Side-chain replacements in a minibinder for a Nocardia cupin

The target is a cupin type-2 domain-containing protein from Nocardia, possibly a single domain of it.

Target sequence: MECAHPKSALVARPFDSAAVVGRQGQILTPCITHDRCGTTNISAGLVNMPPGKSSKAHYHARSEIIVVCTEGYAATLIGPDLIPYFHGPGEFMYIPEGVIHVAVNLSPTASLVAVEMRTDPEFDDDVVLSPEYDIRAQSVANELRHSRFAAV

Starting minibinder, the first parent sequence: MSTKKPTTPEEYVVQRLDGTEDPEENKRAVAADSPFTRRVDLRASAAILIQLVREGEITKEEAEEIFEYRAGQYDDPEARAFAKAMFDRLLAAV

This is the structural model for those sequences.
């Protein structure tokens, strides 16, 4: 008797999936997930943010996250002190399970696009919002945009 | 974000689709786009508009008007076609 979700190799093309607004306000396109190809431990998809956008503050209850920026310039604000970690095209960002973070598109003029890998096989199943950080995170994000891009 | 509701497609683009409140920054962003960025941006715009319809902030007809305004900012029929196909399918399911 075959398993209900057999593992299968897959080439996922983001145009074949819908892009949706995630709970954290980022645009998500899940590409490799348990439902599509039987993953048990991982998932991957595109995450993008329009010019000038920041995510809501959140953490992942059960998963580790790797972000690989492919286009644009990002800061990820990490932990209760919202410490900025900067990453751009080709750079890798690691976010531990349970760590509060805010994704910031630093550019007022360019989209941020990243590939995100998660140890959540359904990709977006374990996001927990932390709204108590949102006001301060927006202030930090605005200051970073001003100091990094307004000087040109 | 401001609690004041936008009333025109341009206001929706500036206040809901992009994260800037400066129309001149928005115009420069659109002018500088690459083909890849236009495709990603229009899909993102579509996804946001669908969410606004689900939340009851705008009607389906308003979402269509805003989408067409946003798509008209770009000179890229292929990016528009891909985003429109997704947009229409998702909008019909709301």
């Amino acid at each position: 008797m075959e398993c209900a979700h057999p593992k299968s190799a897959l080439v996922a093309r983001p145009f074949d999936s819908a892009a949706v607004v995630g709970r954290q306000g980022q645009i998500l396109t899940p590409c490799i997930t348990h439902d599509r190809c039987g993953t048990t431990n991982i998932s991957a998809g595109l995450v993008n943010m329009p010019p000038g956008k920041s995510s809501k503050a959140h953490y992942h209850a059960r998963s580790e996250i790797i972000v690989v920026c492919t286009e644009g310039y990002a800061a990820t604000l990490i932990g209760p002190d919202l410490i900025p970690y900067f990453h751009g095209p080709g750079e890798f960002m690691y976010i531990p399970e349970g760590v509060i973070h805010v994704a910031v598109n630093l550019s007022p003029t360019a989209s941020l696009v990243a590939v995100e890998m998660r140890t959540d096989p359904e990709f977006d199943d374990d996001v927990v919002l932390s709204p108590e950080y949102d006001i301060r995170a927006q202030s930090v994000a605005n200051e970073l945009r001003h100091s990094r891009f307004a000087a040109v | 974000m401001s609690t004041k509701k936008p009333t025109t497609p341009e206001e929706y683009v500036v206040q809901r689709l992009d994260g800037t409140e400066d129309p001149e920054e928005n115009k420069r962003a659109v002018a500088a786009d690459s083909p890849f960025t236009r495709r990603v941006d229009l899909r993102a715009s579509a996804a946001i508009l669908i969410q606004l319809v689900r939340e009851g902030e705008i009607t389906k007809e308003e979402a269509e008007e805003i989408f067409e305004y946003r798509a008209g900012q770009y000179d890229d029929p292929e990016a528009r076609a891909f985003a429109k196909a997704m947009f229409d399918r998702l909008l019909a399911a709301v």

All structures and binding outcomes here are computed predictions, and none has been measured in an experiment.

What happens with A to V at position 44 of the binder? A44 sits in helix 3 and rests against target I27.

Prediction: The modelled interface deteriorates, and alanine stays. The variant cannot be placed reliably on the target. Valine branches close to the backbone, so it probably crowds a spot where the helix has room for little more than a methyl group.

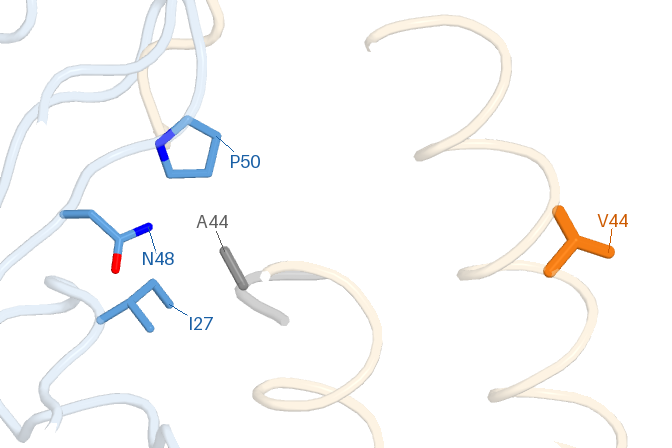
A to V at position 44, overlaid on the parent's pose near target I27, N48 and P50, with the old side chain gray, the new one orange and target residues blue. These views use one predicted model apiece and draw its polar contacts as dashes; the text counts only contacts that most of the models share.

Binder R39, also in helix 3, lies against target F15. How does R to F at position 39 fare?

Prediction: Binding is predicted to be weaker, so the parent sequence is unchanged. No dependable bound arrangement emerges. Two aromatic rings can pair well, but this site may suit the flexible stem of arginine, which can cover a ring while leaving its charge in water.

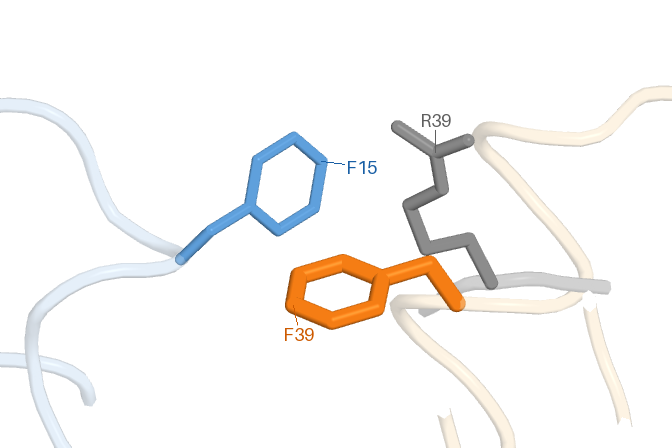
R to F at position 39, overlaid on the parent's pose beside target F15.

In the loop after helix 1, binder D18 touches target P51. What does D to L at position 18 do?

Prediction: Predicted binding is about the same, and the replacement is not kept. Leucine also touches P51, while a hydrogen bond from binder T37 to target E71 disappears. A more hydrophobic side chain seems to offer no net benefit here.

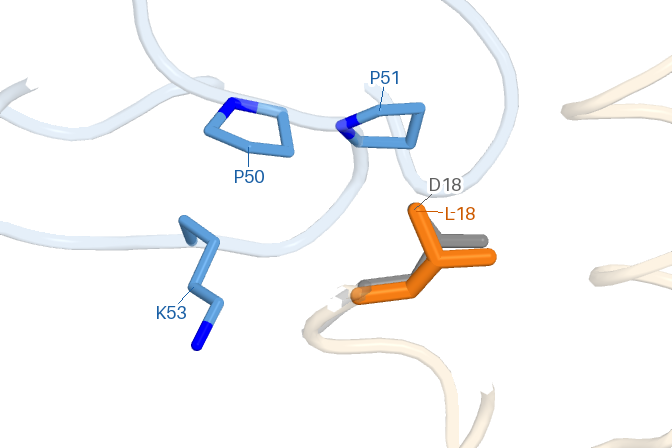
D to L at position 18, with target P50, P51 and K53.

What about F to H at position 36, where the binder's helix 3 only grazes target E71 and V113?

Prediction: This step gives weaker predicted binding, and phenylalanine remains. The variant's placement is too uncertain to read contacts from. Histidine is smaller and more polar, so the hydrophobic ring may matter more than its light contacts suggest.

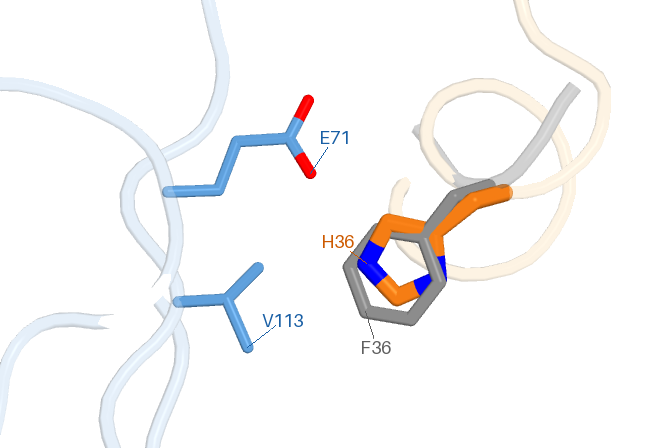
F to H at position 36, overlaid on the parent's pose near target E71 and V113.

Binder R16, in helix 1, hydrogen-bonds through its backbone to target K53. What follows from R to E at position 16?

Prediction: Predicted binding weakens, and the parent sequence stands. The variant has no well-defined position on the target. Glutamate near lysine sounds attractive, but the original bond uses the backbone. Another acid near the helix end, close to binder D18 and E21, may instead unsettle the local structure.

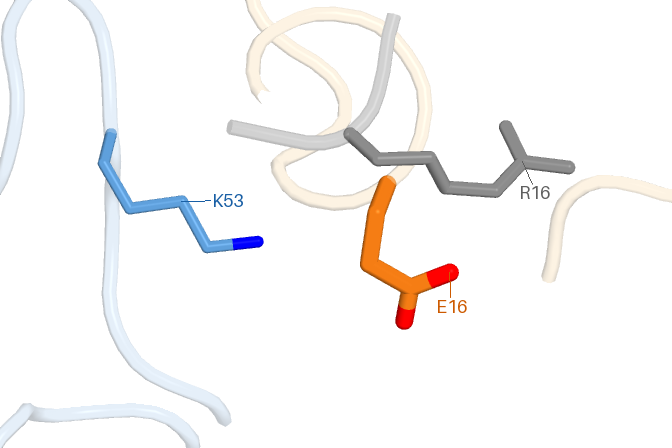
R to E at position 16, with target K53.

Binder F82, in helix 5, makes no consistent contact with the target. Does F to S at position 82 matter?

Prediction: Predicted binding is stronger, and this variant becomes the parent sequence. Serine makes no consistent target contact either, so the contacts do not explain the gain. Removing a bulky ring might change how the binder's helices settle together.

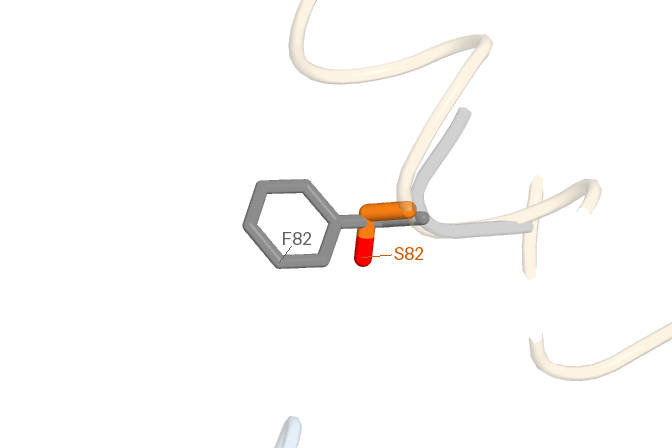
F to S at position 82, with no target residue close enough to be drawn.

In this parent sequence, binder F36 leans on target F15. What comes of F to E at position 36?

Prediction: The modelled interface deteriorates sharply, and the replacement is dropped. No trustworthy complex is obtained. Glutamate would bring a charge to a hydrophobic patch, near the like charge of target E71. Together with histidine, it suggests that this position needs a large, mostly nonpolar side chain.

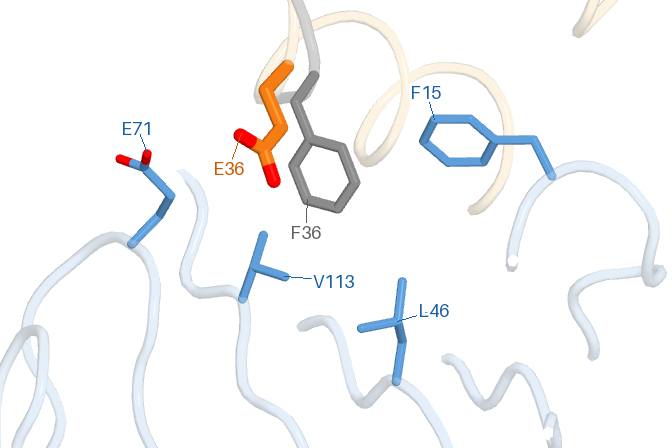
F to E at position 36, overlaid on the parent's pose near target F15, L46, E71 and V113.

How does the binder respond to L to D at position 17 together with E to R at position 21? L17, in helix 1, brushes target P50 and K53, while E21, in the following loop, has no regular target partner.

Prediction: Binding is predicted to be far weaker, and neither replacement is kept. The binder's placement becomes uncertain. Aspartate suits helices poorly and may disrupt packing that leucine supports, but this step cannot separate the two changes.

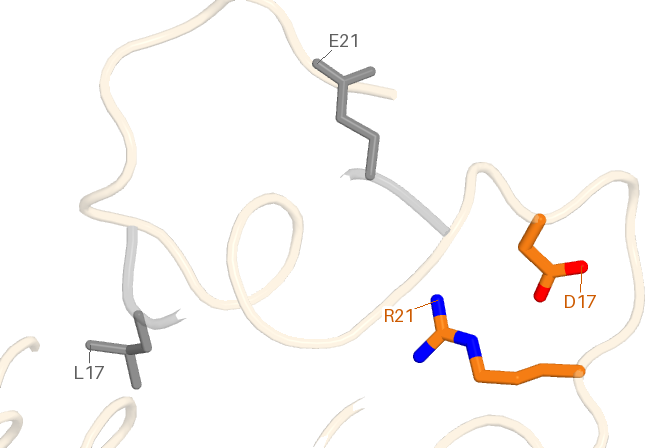
L to D at position 17 and E to R at position 21, overlaid on the parent's pose, with no target residue close enough to be drawn.

Binder A47, in helix 3, nestles against target A19 and V20. What is the effect of A to I at position 47?

Prediction: There is a large loss in predicted binding, so alanine stays. The variant finds no reliable fit. Isoleucine matches the nonpolar surface chemically, but its branched bulk probably holds the helix away.

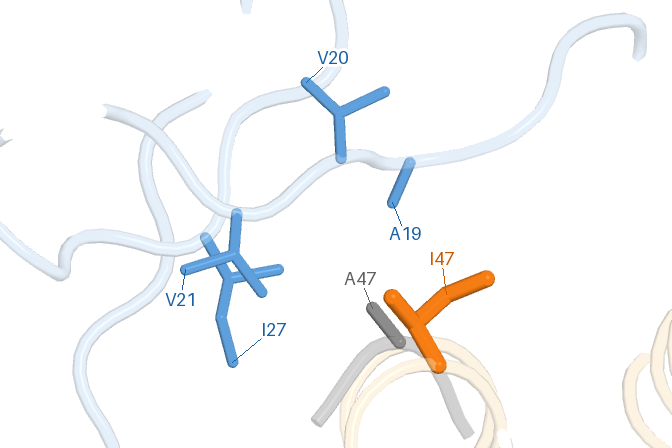
A to I at position 47, with target A19, V20, V21 and I27.

What if R to F at position 16 is paired with D to G at position 18? In the parent sequence, the backbone of binder R16 bonds to target K53, and binder D18 rests on target P51.

Prediction: The modelled interface improves greatly, and both replacements enter the parent sequence. F16 only skims K53, and G18 lightly touches target P50, P51 and K53. The backbone of binder Q15 now hydrogen-bonds to K53, and binder T37 settles against target E71. Glycine may let the loop turn more easily, and losing arginine may ease repulsion from K53, though neither change can be credited alone.

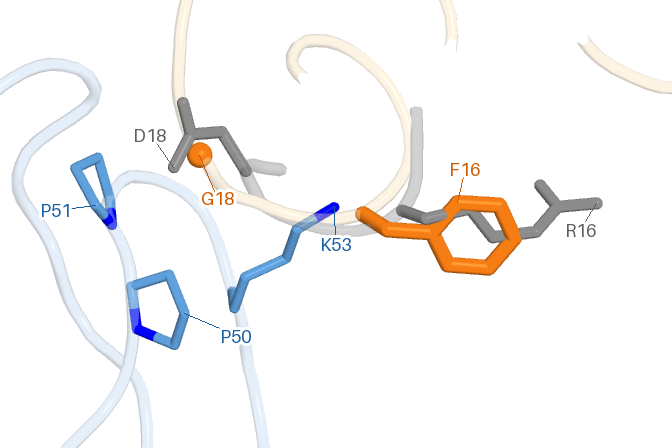
R to F at position 16 and D to G at position 18, with target P50, P51 and K53.

Binder A47 still sits against target A19 and V20. How does A to L at position 47 turn out?

Prediction: Predicted binding is much weaker, and alanine is retained. Leucine keeps both contacts and reaches target V21, while binder S34 and T37 gain hydrogen bonds to target E71. However, binder R43 loses its bond to the backbone of target S17, and binder M86 leaves target A18 and A19. As with isoleucine, extra bulk seems to displace the binder from this stretch of the target.

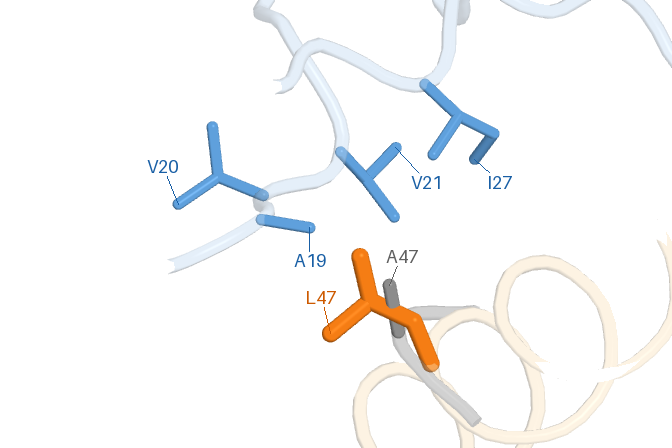
A to L at position 47, with target A19, V20, V21 and I27.

Binder R43, in helix 3, lies along target F15 and hydrogen-bonds to the backbone of target S17. Where does R to M at position 43 lead?

Prediction: The modelled interface deteriorates severely, so arginine stays. Methionine keeps the F15 contact but not the hydrogen bond. New contacts of binder T20 and E25 with target P108 and T109, respectively, do not compensate. Methionine can mimic arginine's stem, so the missing polar tip is the likely cause.

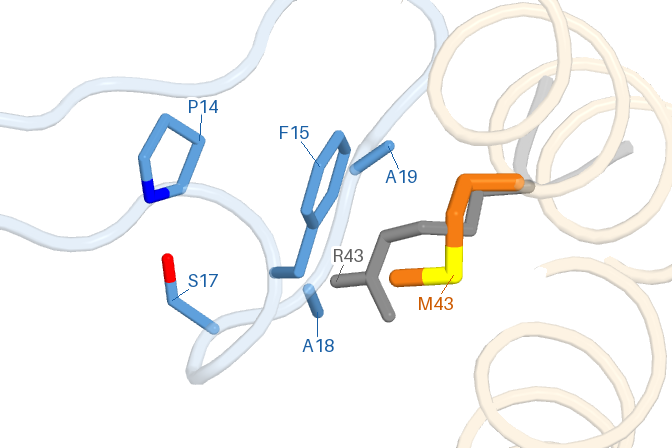
R to M at position 43, with target P14, F15, S17, A18 and A19.

What do V to L at position 40 and I to F at position 48 do together? Both are in the binder's helix 3, where V40 meets target F15, N48 and V113, and I48 meets target I27.

Prediction: The pair makes predicted binding far weaker and is set aside. L40 trades target N48 for L46, and F48 only brushes target V21 and I27. Binder T37 and R43 gain hydrogen bonds to target E71 and the F15 backbone, but binder A47 loses target V20 and binder L90 loses target A18. Either larger side chain, or both, may spoil the close fit of the helix.

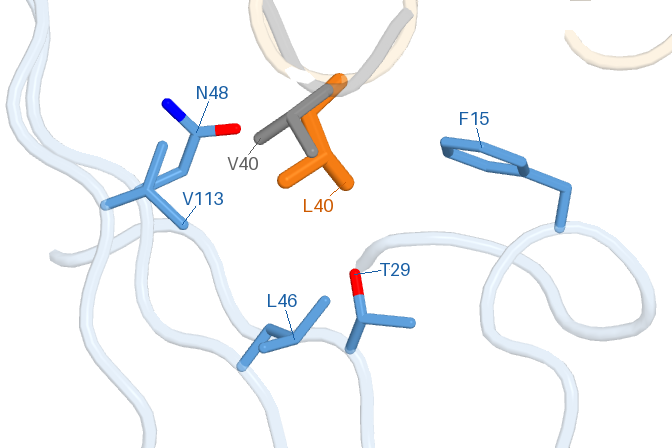
V to L at position 40, with target F15, T29, L46, N48 and V113.

Binder D33, in the loop before helix 3, lies near target E71, another acidic residue. What does D to R at position 33 bring?

Prediction: Binding is predicted to be stronger, and R33 joins the parent sequence. It hydrogen-bonds to the backbone of target T109 and rests against target S111. The backbones of binder V14 and S34 gain bonds to target K53 and E71, respectively, and binder E25 meets T109. Relief of charge repulsion and the added contacts probably both help.

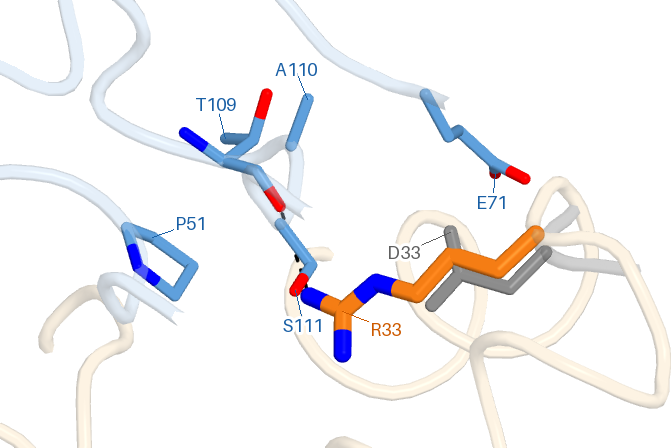
D to R at position 33, with target P51, E71, T109, A110 and S111.

What results from F to R at position 16 combined with R to W at position 43? Binder F16 grazes target K53, while binder R43 lies on target F15 and bonds to the backbone of target F15 and S17.

Prediction: Predicted binding falls steeply, and the parent sequence stands. R16 also grazes K53. W43 spreads over target F15, S17, A18 and A19 but makes neither backbone bond. Binder R33 gains a salt bridge to target E71, yet binder V14 loses its bond to K53, and binder E25 and A29 leave target T109. The methionine result points to the loss of R43, though position 16 may contribute.

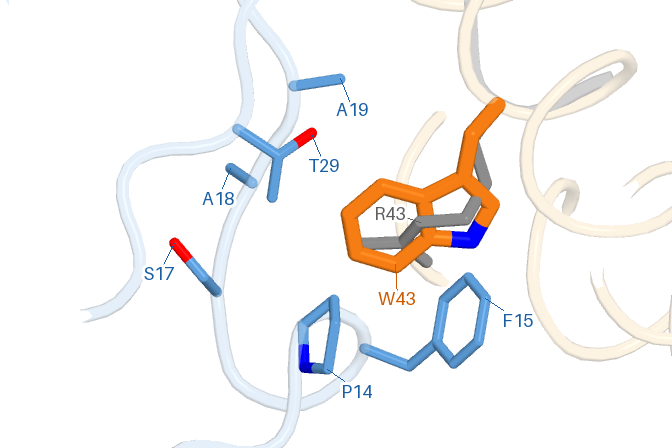
R to W at position 43, with target P14, F15, S17, A18, A19 and T29.

Binder F36 now contacts target F15 and L46. How does F to Y at position 36 compare?

Prediction: Predicted binding holds about level, and phenylalanine is kept. Tyrosine touches F15 but no longer L46, and binder E25 loses target T109. Unlike histidine or glutamate, tyrosine preserves the six-membered aromatic ring, which probably explains why it is tolerated.

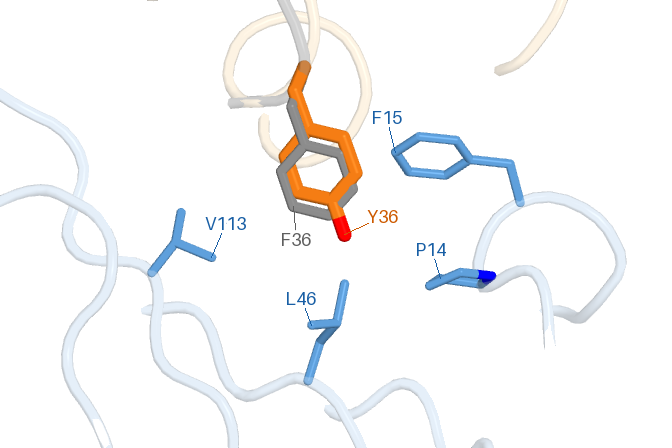
F to Y at position 36, with target P14, F15, L46 and V113.

In helix 5, binder M86 covers target A18 and A19. What changes with M to Q at position 86?

Prediction: The modelled interface is about as good as before, and methionine stays. Glutamine keeps the A18 contact and hydrogen-bonds to the A19 backbone, while binder L90 loses A18 and binder V14 loses its bond to target K53. The gain and losses may roughly cancel.

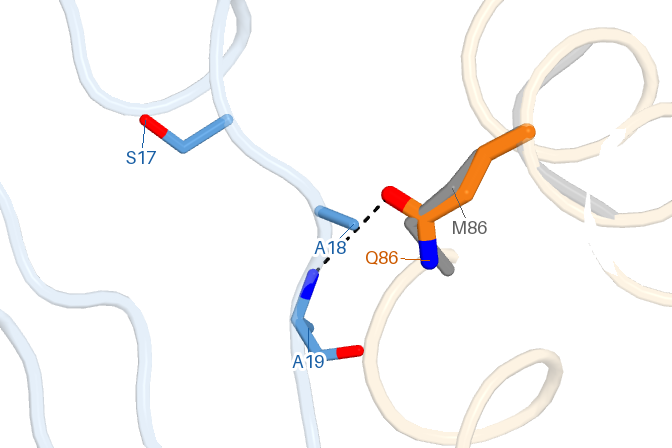
M to Q at position 86, with target S17, A18 and A19.

The best design overall carries R to F at position 16, D to G at position 18, D to R at position 33 and F to S at position 82. Its predicted binding is far stronger than that of the starting design, and its interface is modelled with confidence.

Final sequence: MSTKKPTTPEEYVVQFLGGTEDPEENKRAVAARSPFTRRVDLRASAAILIQLVREGEITKEEAEEIFEYRAGQYDDPEARASAKAMFDRLLAAV

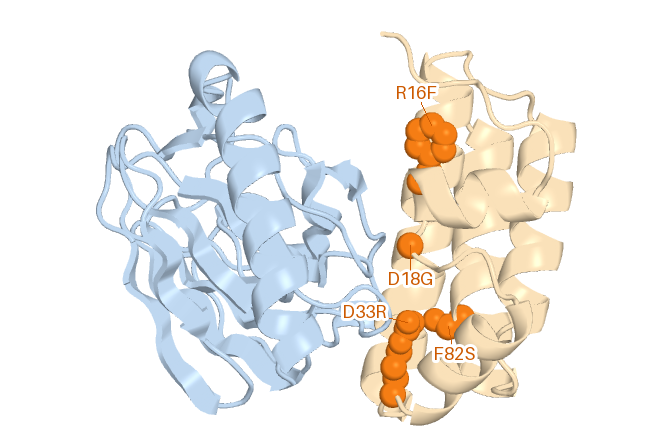
The whole final complex, with the target pale blue, the binder pale orange and the side chains that differ from the start as orange spheres.

What, then, does this target want from a binder? The predictions favor a closely seated helix 3, with alanine at binder positions 44 and 47 facing target I27, A19 and V20. They favor phenylalanine or tyrosine at position 36 and arginine at 39 and 43, all around target F15, with R43 also bonding to the target backbone. Valine at 40 and isoleucine at 48 fare better than the larger pair tried.

Around that helix, the predictions favor arginine over aspartate at binder position 33, near target E71 and T109, and F16 together with G18 beside target P51 and K53. Binder position 86 accepts methionine or glutamine, and serine is preferred to phenylalanine at 82 for reasons the contacts do not show. The changes to avoid, by these predictions, are added bulk at 44 or 47, glutamate at 16, histidine or glutamate at 36, the pairing of D17 with R21, and trading the hydrogen bonds of R43 for hydrophobic contact.